# Nanobody recognition of a bacterial DUF3303 domain-containing protein

Target sequence: MLMIWHMEHRHTGETCFSGDEAKKALWDQAIESAKENGVTVLQFLVNASAHRFFFVIEAPDYDSIEETFGRCKTLGELEITPVRNW

Starting nanobody, numbered sequentially along the chain: EVQLVESGGGLVQPGGSLRLSCAASGYTSSIALIGWYRQAPGKGREFVAAIVNETYLRYADSVKGRFTISRDNSKNTVYLQMNSLRAEDTAVYYCAALIDDETGLDYWGQGTQVTVSS

The predicted pose of the binder on its target:
Amino acid sequence: MLMIWHMEHRHTGETCFSGDEAKKALWDQAIESAKENGVTVLQFLVNASAHRFFFVIEAPDYDSIEETFGRCKTLGELEITPVRNW
Amino acid sequence: EVQLVESGGGLVQPGGSLRLSCAASGYTSSIALIGWYRQAPGKGREFVAAIVNETYLRYADSVKGRFTISRDNSKNTVYLQMNSLRAEDTAVYYCAALIDDETGLDYWGQGTQVTVSS
């Protein structure tokens, strides 16, 4: 029942929150809560210069991802794409 | 339109206490983040404390154990209880919020002055 998803977060230099503990905590809390929602973060990669996060995640459906990460849309864009192994 | 109004600032001696209030109004979605920042003369604005995703609390290291953030049952007023105040806590304290409405806009109050002096 678990599907694999790619999730990309993007923000800009103007909206960057690397110096904002409260905004970083929104991401931290989302990641910490993932397991409770049936979401497993398989990979979390950051390109800081491009202001992008890249996640490979396992989750049963879109709703579980939205429950976990949806509020992080206040900090920038999220693109959530179902994927599979080659 | 979201409005944030701070109150409770003032002059206090070192070791004293103050309680700041932030009244939030004008929102139709939940608040993703609400909290307190401060700015001392000649310094940049710094994070103090926040309530994240309604229940998760975050504190700056410099205030842990001394300051407590909380909110009332209606969730429209957020408090910062400041104990064991020090001179370095002197600053203008601002309430700030992110609303879960996908605009990405930060909302800020007007600020309230806290002065810790003998």
């Amino acid at each position: 029942m678990l599907m694999i998803w790619h999730m990309e977060h993007r923000h800009t230099g103007e909206t960057c929150f690397s110096g904002d503990e409260a905004k970083k905590a929104l991401w931290d809390q989302a990641i910490e809560s993932a397991k409770e929602n049936g979401v497993t973060v398989l990979q979390f990669l950051v390109n800081a210069s491009a202001h992008r996060f890249f996640f490979v995640i396992e989750a049963p459906d879109y709703d579980s991802i939205e429950e976990t990460f949806g509020r992080c849309k206040t900090l920038g864009e999220l693109e959530i794409t179902p994927v599979r192994n080659w | 339109e979201v409005q944030l109004v701070e109150s409770g600032g003032g002059l206090v001696q070192p070791g004293g206490s103050l309680r700041l209030s932030c009244a939030a109004s004008g929102y139709t979605s939940s608040i993703a983040l609400i909290g307190w920042y401060r700015q001392a003369p000649g310094k940049g604005r710094e994070f103090v404390a926040a309530i994240v995703n309604e229940t998760y609390l975050r504190y700056a290291d410099s205030v842990k154990g001394r300051f407590t953030i909380s909110r009332d049952n209606s969730k429209n007023t957020v408090y910062l209880q400041m104990n064991s105040l020090r001179a370095e806590d002197t600053a203008v304290y601002y309430c700030a919020a992110l609303i879960d409405d996908e605009t990405g806009l930060d909302y800020w109050g007007q600020g309230t002055q806290v002065t810790v002096s003998s």

All structures and binding changes described here are computational predictions rather than measurements.

## p.Ala32Leu, p.Asp100Lys and p.Glu102Ser

With these mutations in place, the binder is predicted to bind far worse than the starting design. The candidate cannot be placed reliably on the target. Binder Ala32 and Glu102 contribute little beforehand, but Asp100 in CDR3 forms a salt bridge with target Arg71, so reversing that charge may be costly here.

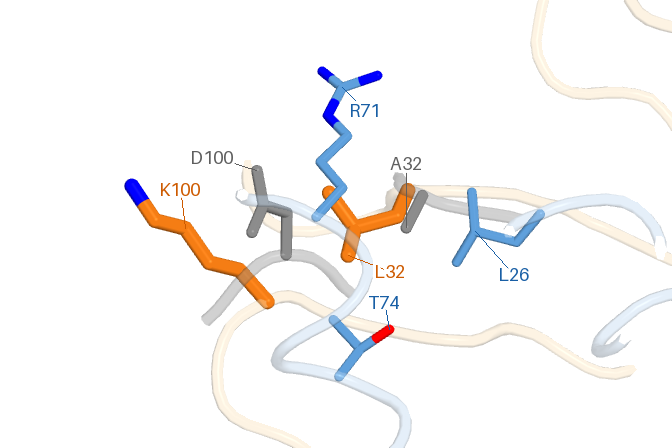
Mutations p.Ala32Leu and p.Asp100Lys are overlaid on the earlier pose, with old side chains gray, new ones orange, and target Leu26, Arg71 and Thr74 blue. The close-ups each come from a single predicted structure, whose polar contacts are dashed; the description keeps to bonds found in a majority of the models.

## p.Asn53Gly, p.Leu57Thr and p.Glu102Ser

By the model's reckoning, this candidate binds about as well as the starting sequence, which remains the working design. Glycine removes CDR2 Asn53's packing against target Leu26 and its hydrogen bonds to Gln29 and Arg71. Binder Val52 gains contact with target Gln29, perhaps compensating. Binder position 57 stays unengaged, and Ser102 only grazes target Thr74.

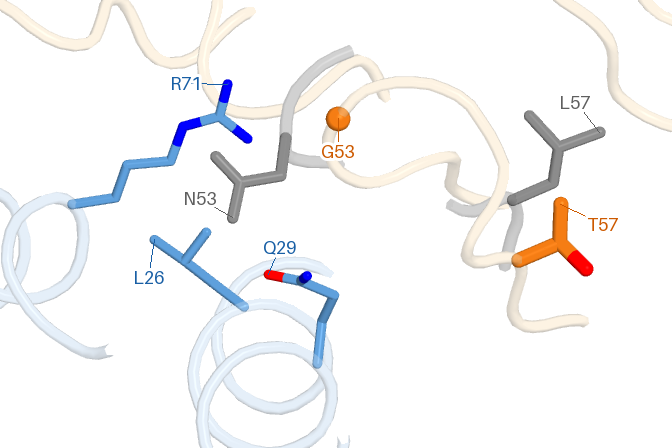
Mutations p.Asn53Gly and p.Leu57Thr appear with target Leu26, Gln29 and Arg71.

## p.Glu102Ser, p.Thr103Arg and p.Asp106Tyr

In this candidate, the predicted bond with the target is stronger than in the working design. Binder position 106 trades a salt bridge to target Lys23 for tyrosine packing against Asp20 and Lys23, plus a hydrogen bond to Asp20. Nearby, the backbone of binder Gly104 gains hydrogen bonds to target Lys23 and Thr74.

Binder Ser102 and Arg103 merely brush the surface, which suggests a leading role for the tyrosine without isolating it. All three mutations carry forward.

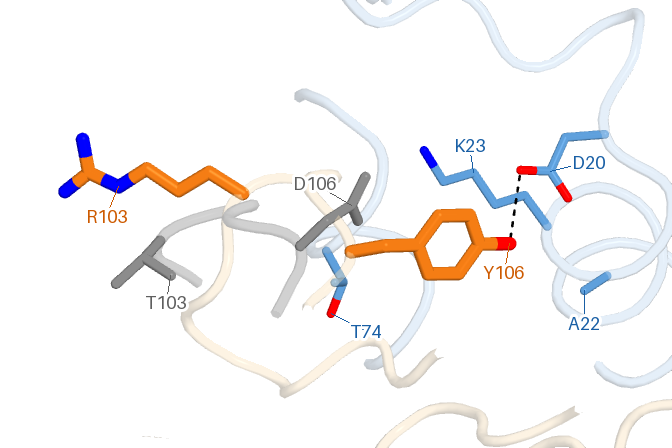
Mutations p.Asp106Tyr and p.Thr103Arg appear with target Asp20, Ala22, Lys23 and Thr74.

## p.Arg58Lys, p.Asp100Tyr and p.Tyr106Asp

The complex with this candidate is predicted to hold far less tightly than with the working design. No dependable pose emerges. The mutations disturb three established binder contacts together: Arg58 bridging target Glu21 and Asp28, Asp100 pairing with target Arg71, and Tyr106 lying against target Asp20 and Lys23.

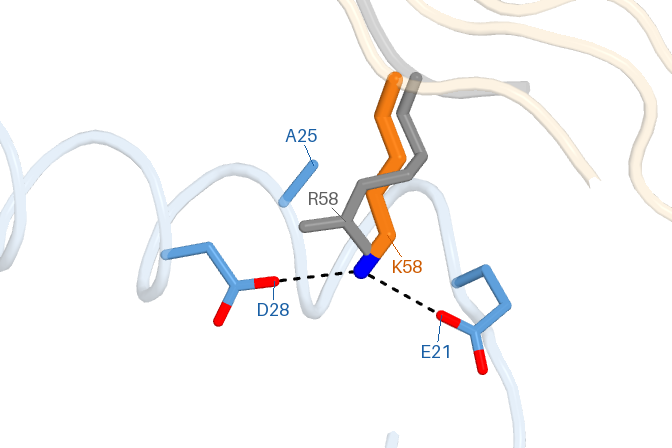
Mutation p.Arg58Lys appears with target Glu21, Ala25 and Asp28.

## p.Leu33Phe, p.Ser102Asn and p.Gly104Val

With these mutations, the binder is expected to bind far worse, and its placement is uncertain. In the working design, Leu33 rests against target Ala22 and Lys23, while Gly104 bonds backbone to backbone with target Thr74. A branched valine may obstruct that close approach, and phenylalanine may crowd the leucine's site.

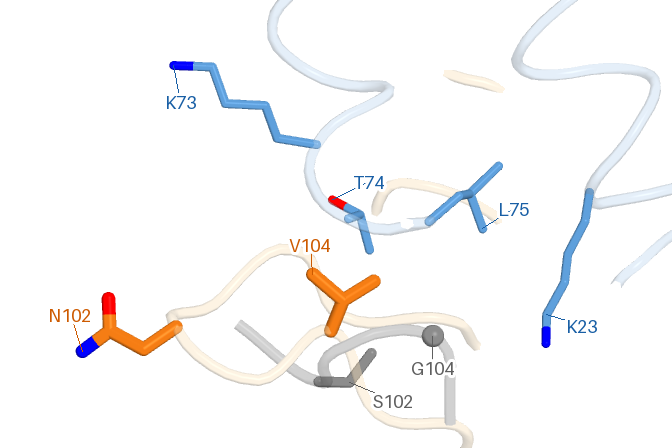
Mutations p.Gly104Val and p.Ser102Asn are overlaid on the earlier pose beside target Lys23, Lys73, Thr74 and Leu75.

## p.Tyr56Asn, p.Arg58Phe and p.Ile99Tyr

The model rates this candidate a far weaker binder than the working design and finds no convincing pose. Binder Tyr56 ordinarily covers target Ala25, Gln29 and Glu32, hydrogen bonding to the last. Asparagine is probably too small to replace it, and phenylalanine cannot reproduce Arg58's salt bridges. Binder Ile99 has little contact to lose.

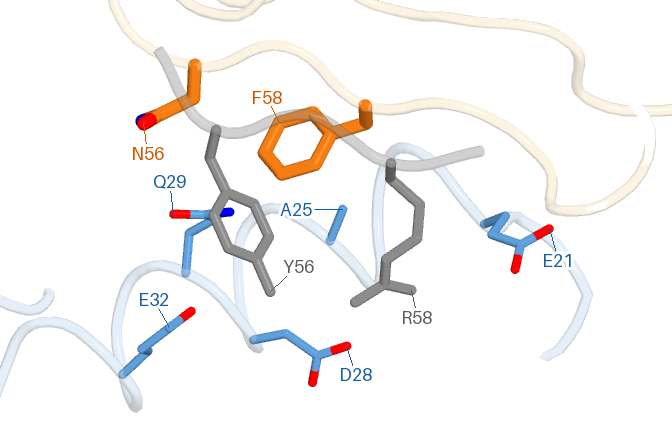
Mutations p.Tyr56Asn and p.Arg58Phe appear with target Glu21, Ala25, Asp28, Gln29 and Glu32.

## p.Tyr56Phe, p.Asp100Pro and p.Tyr106Leu

In this candidate, the computed bond with the target is far weaker, and the geometry is unresolved. The binder gives up the hydroxyls of two tyrosines that hydrogen bond to target Glu32 and Asp20, along with the carboxylate facing Arg71. Nonpolar replacements probably suit these charged partners poorly, and proline may also distort CDR3.

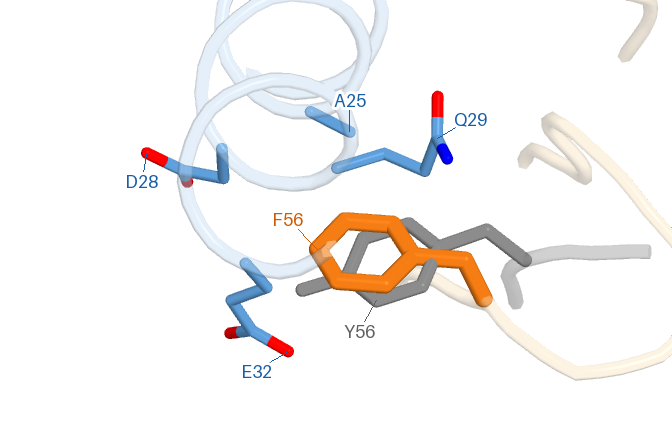
Mutation p.Tyr56Phe appears with target Ala25, Asp28, Gln29 and Glu32.

## p.Ala32Leu and p.Ile34Thr

The modelled complex with this candidate is tighter than with the working design. In CDR1, Ala32 packs only against target Arg71, whereas leucine also reaches Leu26 and Thr74. Binder position 34 makes no steady contact either way, though it could act indirectly.

Binder Ala50, Val52 and Tyr56 gain packing, while Leu33 leaves target Lys23, Asn53 loses its hydrogen bond to target Gln29, and Asp100 loses its salt bridge. Broader packing apparently outweighs these losses, and both mutations are kept.

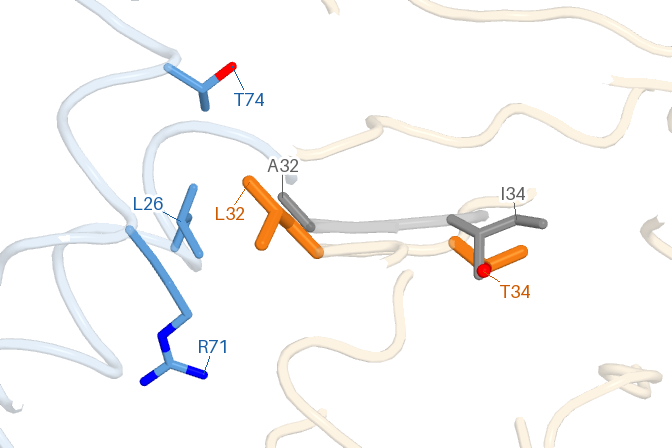
Mutations p.Ala32Leu and p.Ile34Thr appear with target Leu26, Arg71 and Thr74.

## p.Leu33Thr, p.Ser102Asp and p.Tyr106Trp

With these mutations in place, predicted binding is far worse, and no pose is trustworthy. Threonine offers target Ala22 less nonpolar surface than binder Leu33 does, and tryptophan may not fit where Tyr106 meets target Asp20 and Lys23. The added charge at binder position 102 could also contribute.

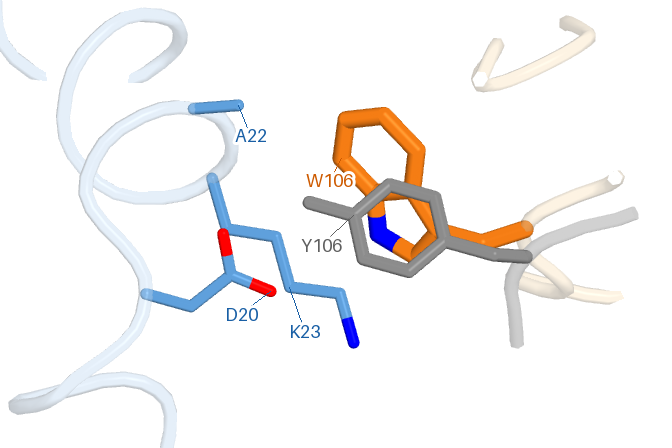
Mutation p.Tyr106Trp appears with target Asp20, Ala22 and Lys23.

## p.Asn53Gly, p.Arg58Lys and p.Tyr106Asp

By the model's estimate, this candidate is a weaker binder than the working design. Lys58 preserves both salt bridges, but Gly53 loses touch with the target. Asp106 regains its pairing with target Lys23 at the price of sitting near the like charge of Asp20, and binder Gly104 loses its backbone hydrogen bonds. Repulsion and a loosened CDR3 are plausible causes.

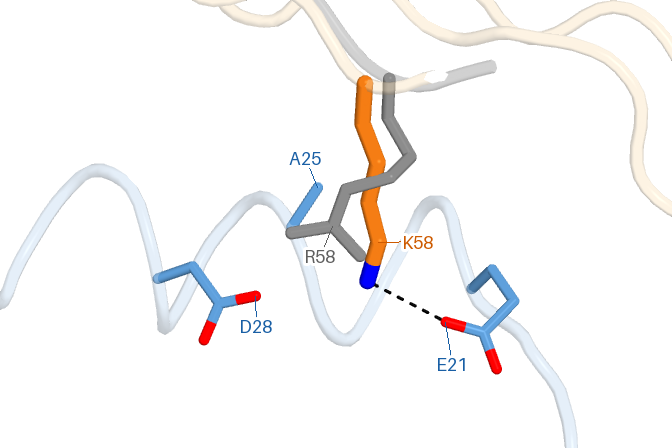
Mutation p.Arg58Lys is drawn beside target Glu21, Ala25 and Asp28.

## p.Leu32Tyr, p.Leu33Ile and p.Arg58Tyr

In this candidate, the predicted association is weaker than in the working design. Binder Tyr32 keeps leucine's partners, and Ile33 adds contact with target Lys23. Tyr58 still touches target Ala25 but exchanges the salt bridges to Glu21 and Asp28 for a hydrogen bond to Gln29, probably a poor trade on this acidic helix.

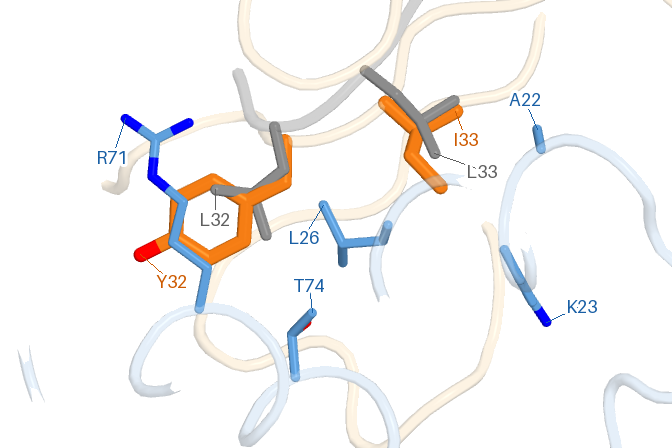
Mutations p.Leu32Tyr and p.Leu33Ile appear with target Ala22, Lys23, Leu26, Arg71 and Thr74.

## p.Arg58Tyr and p.Arg103Glu

This candidate's complex is computed to hold far less tightly than the working design's. Tyr58 again forfeits the salt bridges, and binder position 103 loses a backbone hydrogen bond to target Thr74. Binder Phe47 and Ala50 also slip off target Ala22. Weakening CDR2 and CDR3 together may explain the size of the drop.

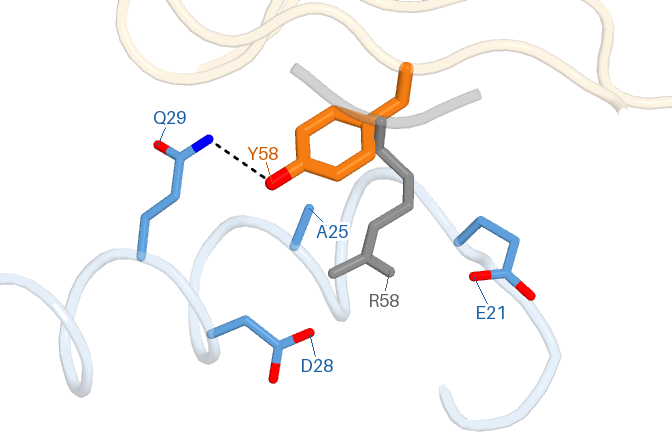
Mutation p.Arg58Tyr appears with target Glu21, Ala25, Asp28 and Gln29.

## p.Tyr56Leu, p.Arg58Gln and p.Tyr106His

Carrying these mutations, the binder is expected to bind far worse, with no settled orientation. Leucine lacks the ring and hydroxyl that Tyr56 presents to target Glu32, glutamine lacks Arg58's charge, and histidine has less reach than Tyr106. Any of these losses could matter.

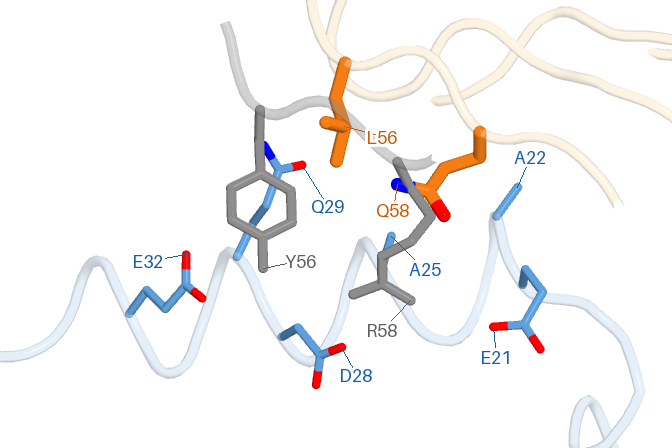
Mutations p.Tyr56Leu and p.Arg58Gln appear with target Glu21, Ala22, Ala25, Asp28, Gln29 and Glu32.

## p.Val52Leu and p.Arg103Gly

The model judges this candidate a weaker binder than the working design. Leu52 meets target Ala25, Leu26 and Gln29 as valine does, but its binder neighbours Asn53 and Tyr56 lose some packing, suggesting crowding. Gly103 loses the backbone hydrogen bond to target Thr74, perhaps through added flexibility.

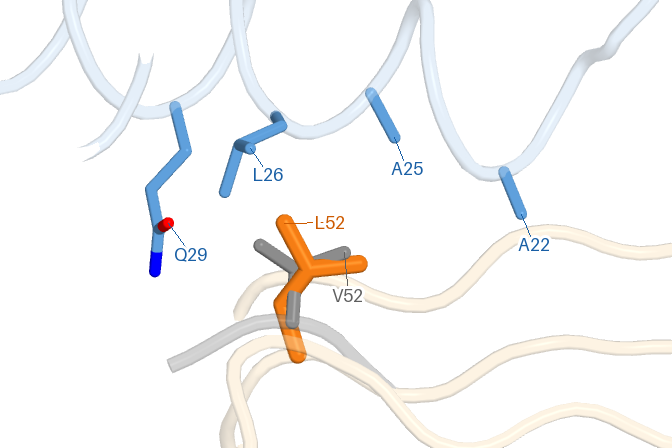
Mutation p.Val52Leu appears with target Ala22, Ala25, Leu26 and Gln29.

## p.Arg58Ile, p.Leu98Ile and p.Ile99Leu

In this candidate, the modelled bond with the target is weaker. Ile58 lies against target Glu21, Ala22 and Ala25 but cannot form salt bridges. Binder position 98 shifts from target Thr74 to Lys23, while the backbones of Leu99 and Gly104 gain hydrogen bonds to that threonine. These gains apparently fail to offset the lost charge pairing.

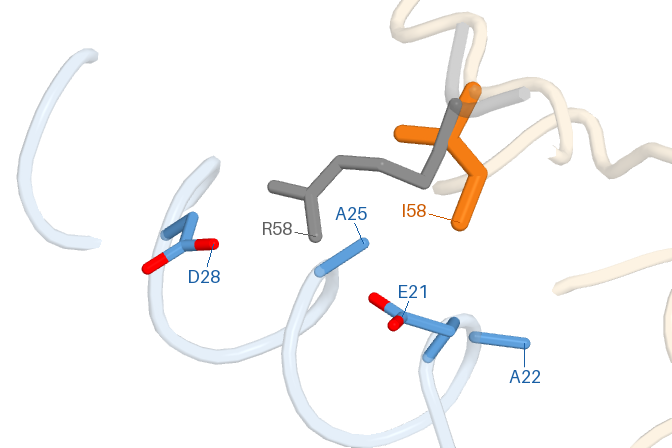
Mutation p.Arg58Ile appears with target Glu21, Ala22, Ala25 and Asp28.

## p.Glu54Asp, p.Ile99Gly and p.Asp100Lys

The complex with this candidate is predicted to be tighter than with the working design. The backbones of binder Gly99 and Gly104 gain hydrogen bonds to target Thr74, possibly because glycine lets CDR3 settle closer. Binder position 54 stays unengaged, and position 100 only skims the target. All three mutations carry forward.

Asp100 has already lost its bridge to target Arg71, which may make lysine tolerable. The working design now contains every mutation of the first candidate, so their effect evidently depends on the surrounding sequence.

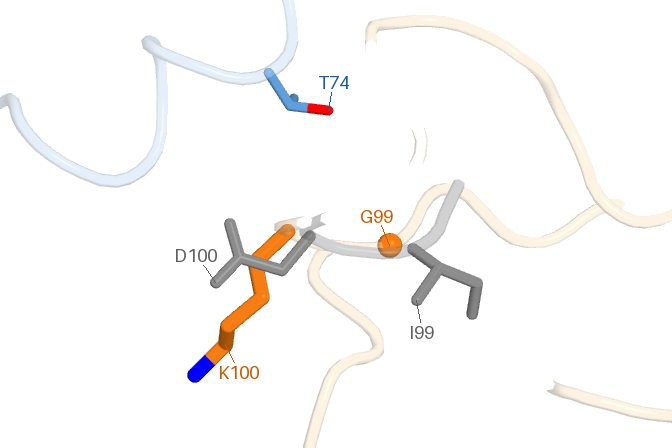
Mutations p.Ile99Gly and p.Asp100Lys appear with target Thr74.

## p.Leu98Gln, p.Lys100Arg and p.Tyr106Arg

With these mutations, computed binding is far worse, and the new contacts cannot be assigned. Binder Leu98 and Tyr106 both lean on target Lys23 in the working design. Glutamine may weaken that nonpolar contact, while Arg106 would bring a like charge near the lysine.

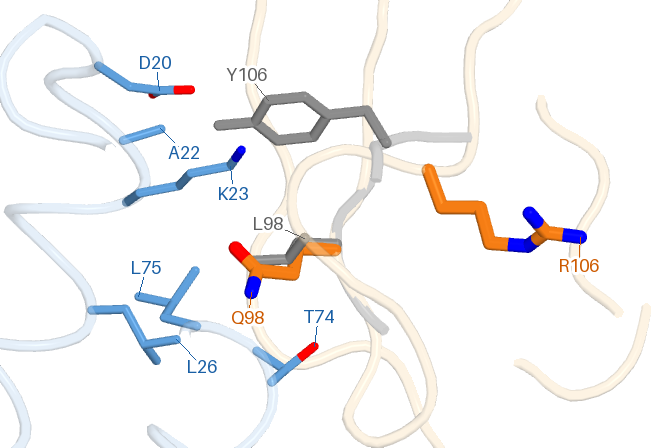
Mutations p.Leu98Gln and p.Tyr106Arg are overlaid on the earlier pose beside target Asp20, Ala22, Lys23, Leu26, Thr74 and Leu75.

## p.Asn53Thr, p.Gly104Ser and p.Tyr106Met

By the model's reckoning, this candidate is a far weaker binder, without a reliable pose. Binder Asn53 is now marginal at the interface, so suspicion falls on CDR3. Serine may disturb Gly104's backbone bonds to target Lys23 and Thr74, and methionine cannot replace tyrosine's hydrogen bond to target Asp20.

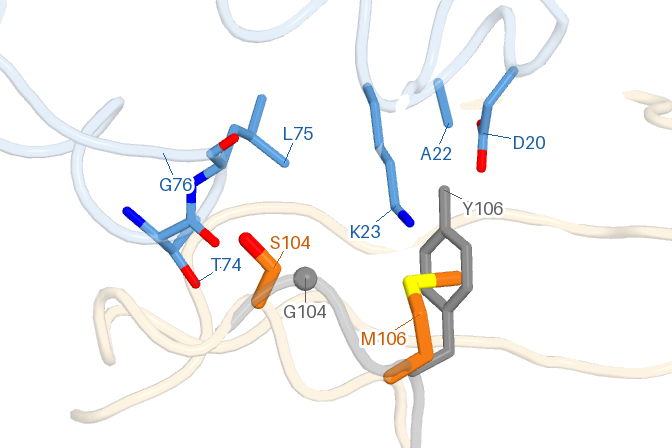
Mutations p.Gly104Ser and p.Tyr106Met are overlaid on the earlier pose beside target residues including Asp20, Lys23 and Thr74.

## p.Leu57Thr and p.Leu105Asn

In this candidate, the predicted bond is about as strong as in the working design. Neither binder position touches the target steadily before or after mutation, which probably explains the indifference. Neither mutation is kept.

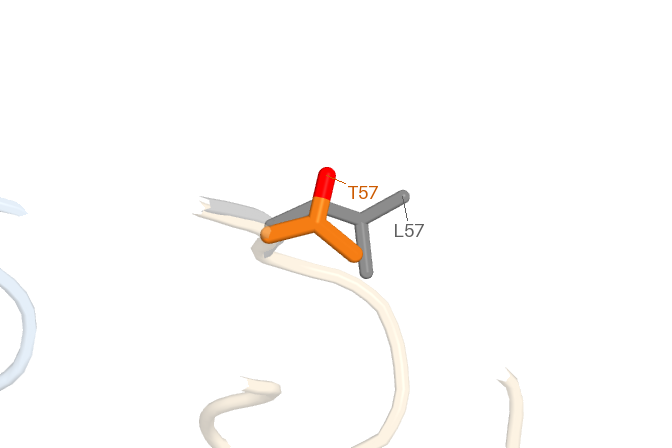
Mutation p.Leu57Thr appears with no target residue close enough to draw.

## The final design and what the target favors

The best design combines p.Ala32Leu, p.Ile34Thr, p.Glu54Asp, p.Ile99Gly, p.Asp100Lys, p.Glu102Ser, p.Thr103Arg and p.Asp106Tyr. It is predicted to bind far better than the starting nanobody, with moderate confidence in the modelled interface.

Final sequence: EVQLVESGGGLVQPGGSLRLSCAASGYTSSILLTGWYRQAPGKGREFVAAIVNDTYLRYADSVKGRFTISRDNSKNTVYLQMNSLRAEDTAVYYCAALGKDSRGLYYWGQGTQVTVSS

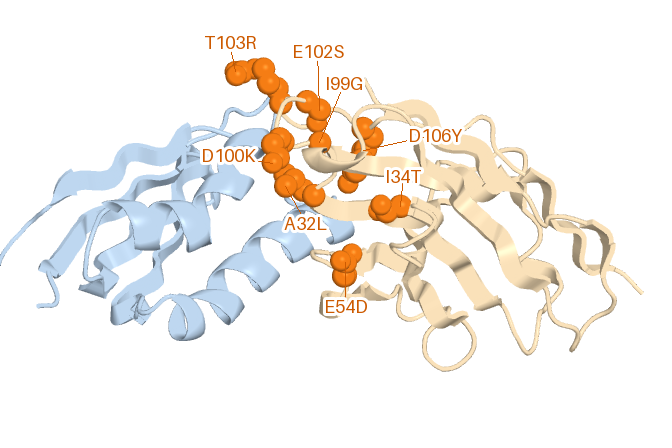
The final complex shows the target in pale blue and the binder in pale orange, with side chains that differ from the start as orange spheres.

Along the target helix spanning Glu21 to Glu32, the predictions favor arginine at binder position 58 to bridge target Glu21 and Asp28, and tyrosine at 56 to cover the helix and bond to Glu32. Binder Leu32, Leu33, Phe47, Ala50 and a compact Val52 supply nonpolar packing around target Ala22, Ala25 and Leu26.

Target Asp20 takes hydrogen bonds from binder Tyr37 and Tyr106, the latter joining Leu98 against target Lys23. Target Thr74 is held largely by the CDR3 backbone at positions 99, 103 and 104, with glycine favored at 99 and 104.

The predictions discourage removing the positive charge at binder position 58, replacing Tyr56 or Tyr106, reshaping Leu33, or enlarging Gly104, while positions 57 and 105 tolerate polar replacements. Because every candidate combines mutations, these preferences remain inferences about individual residues.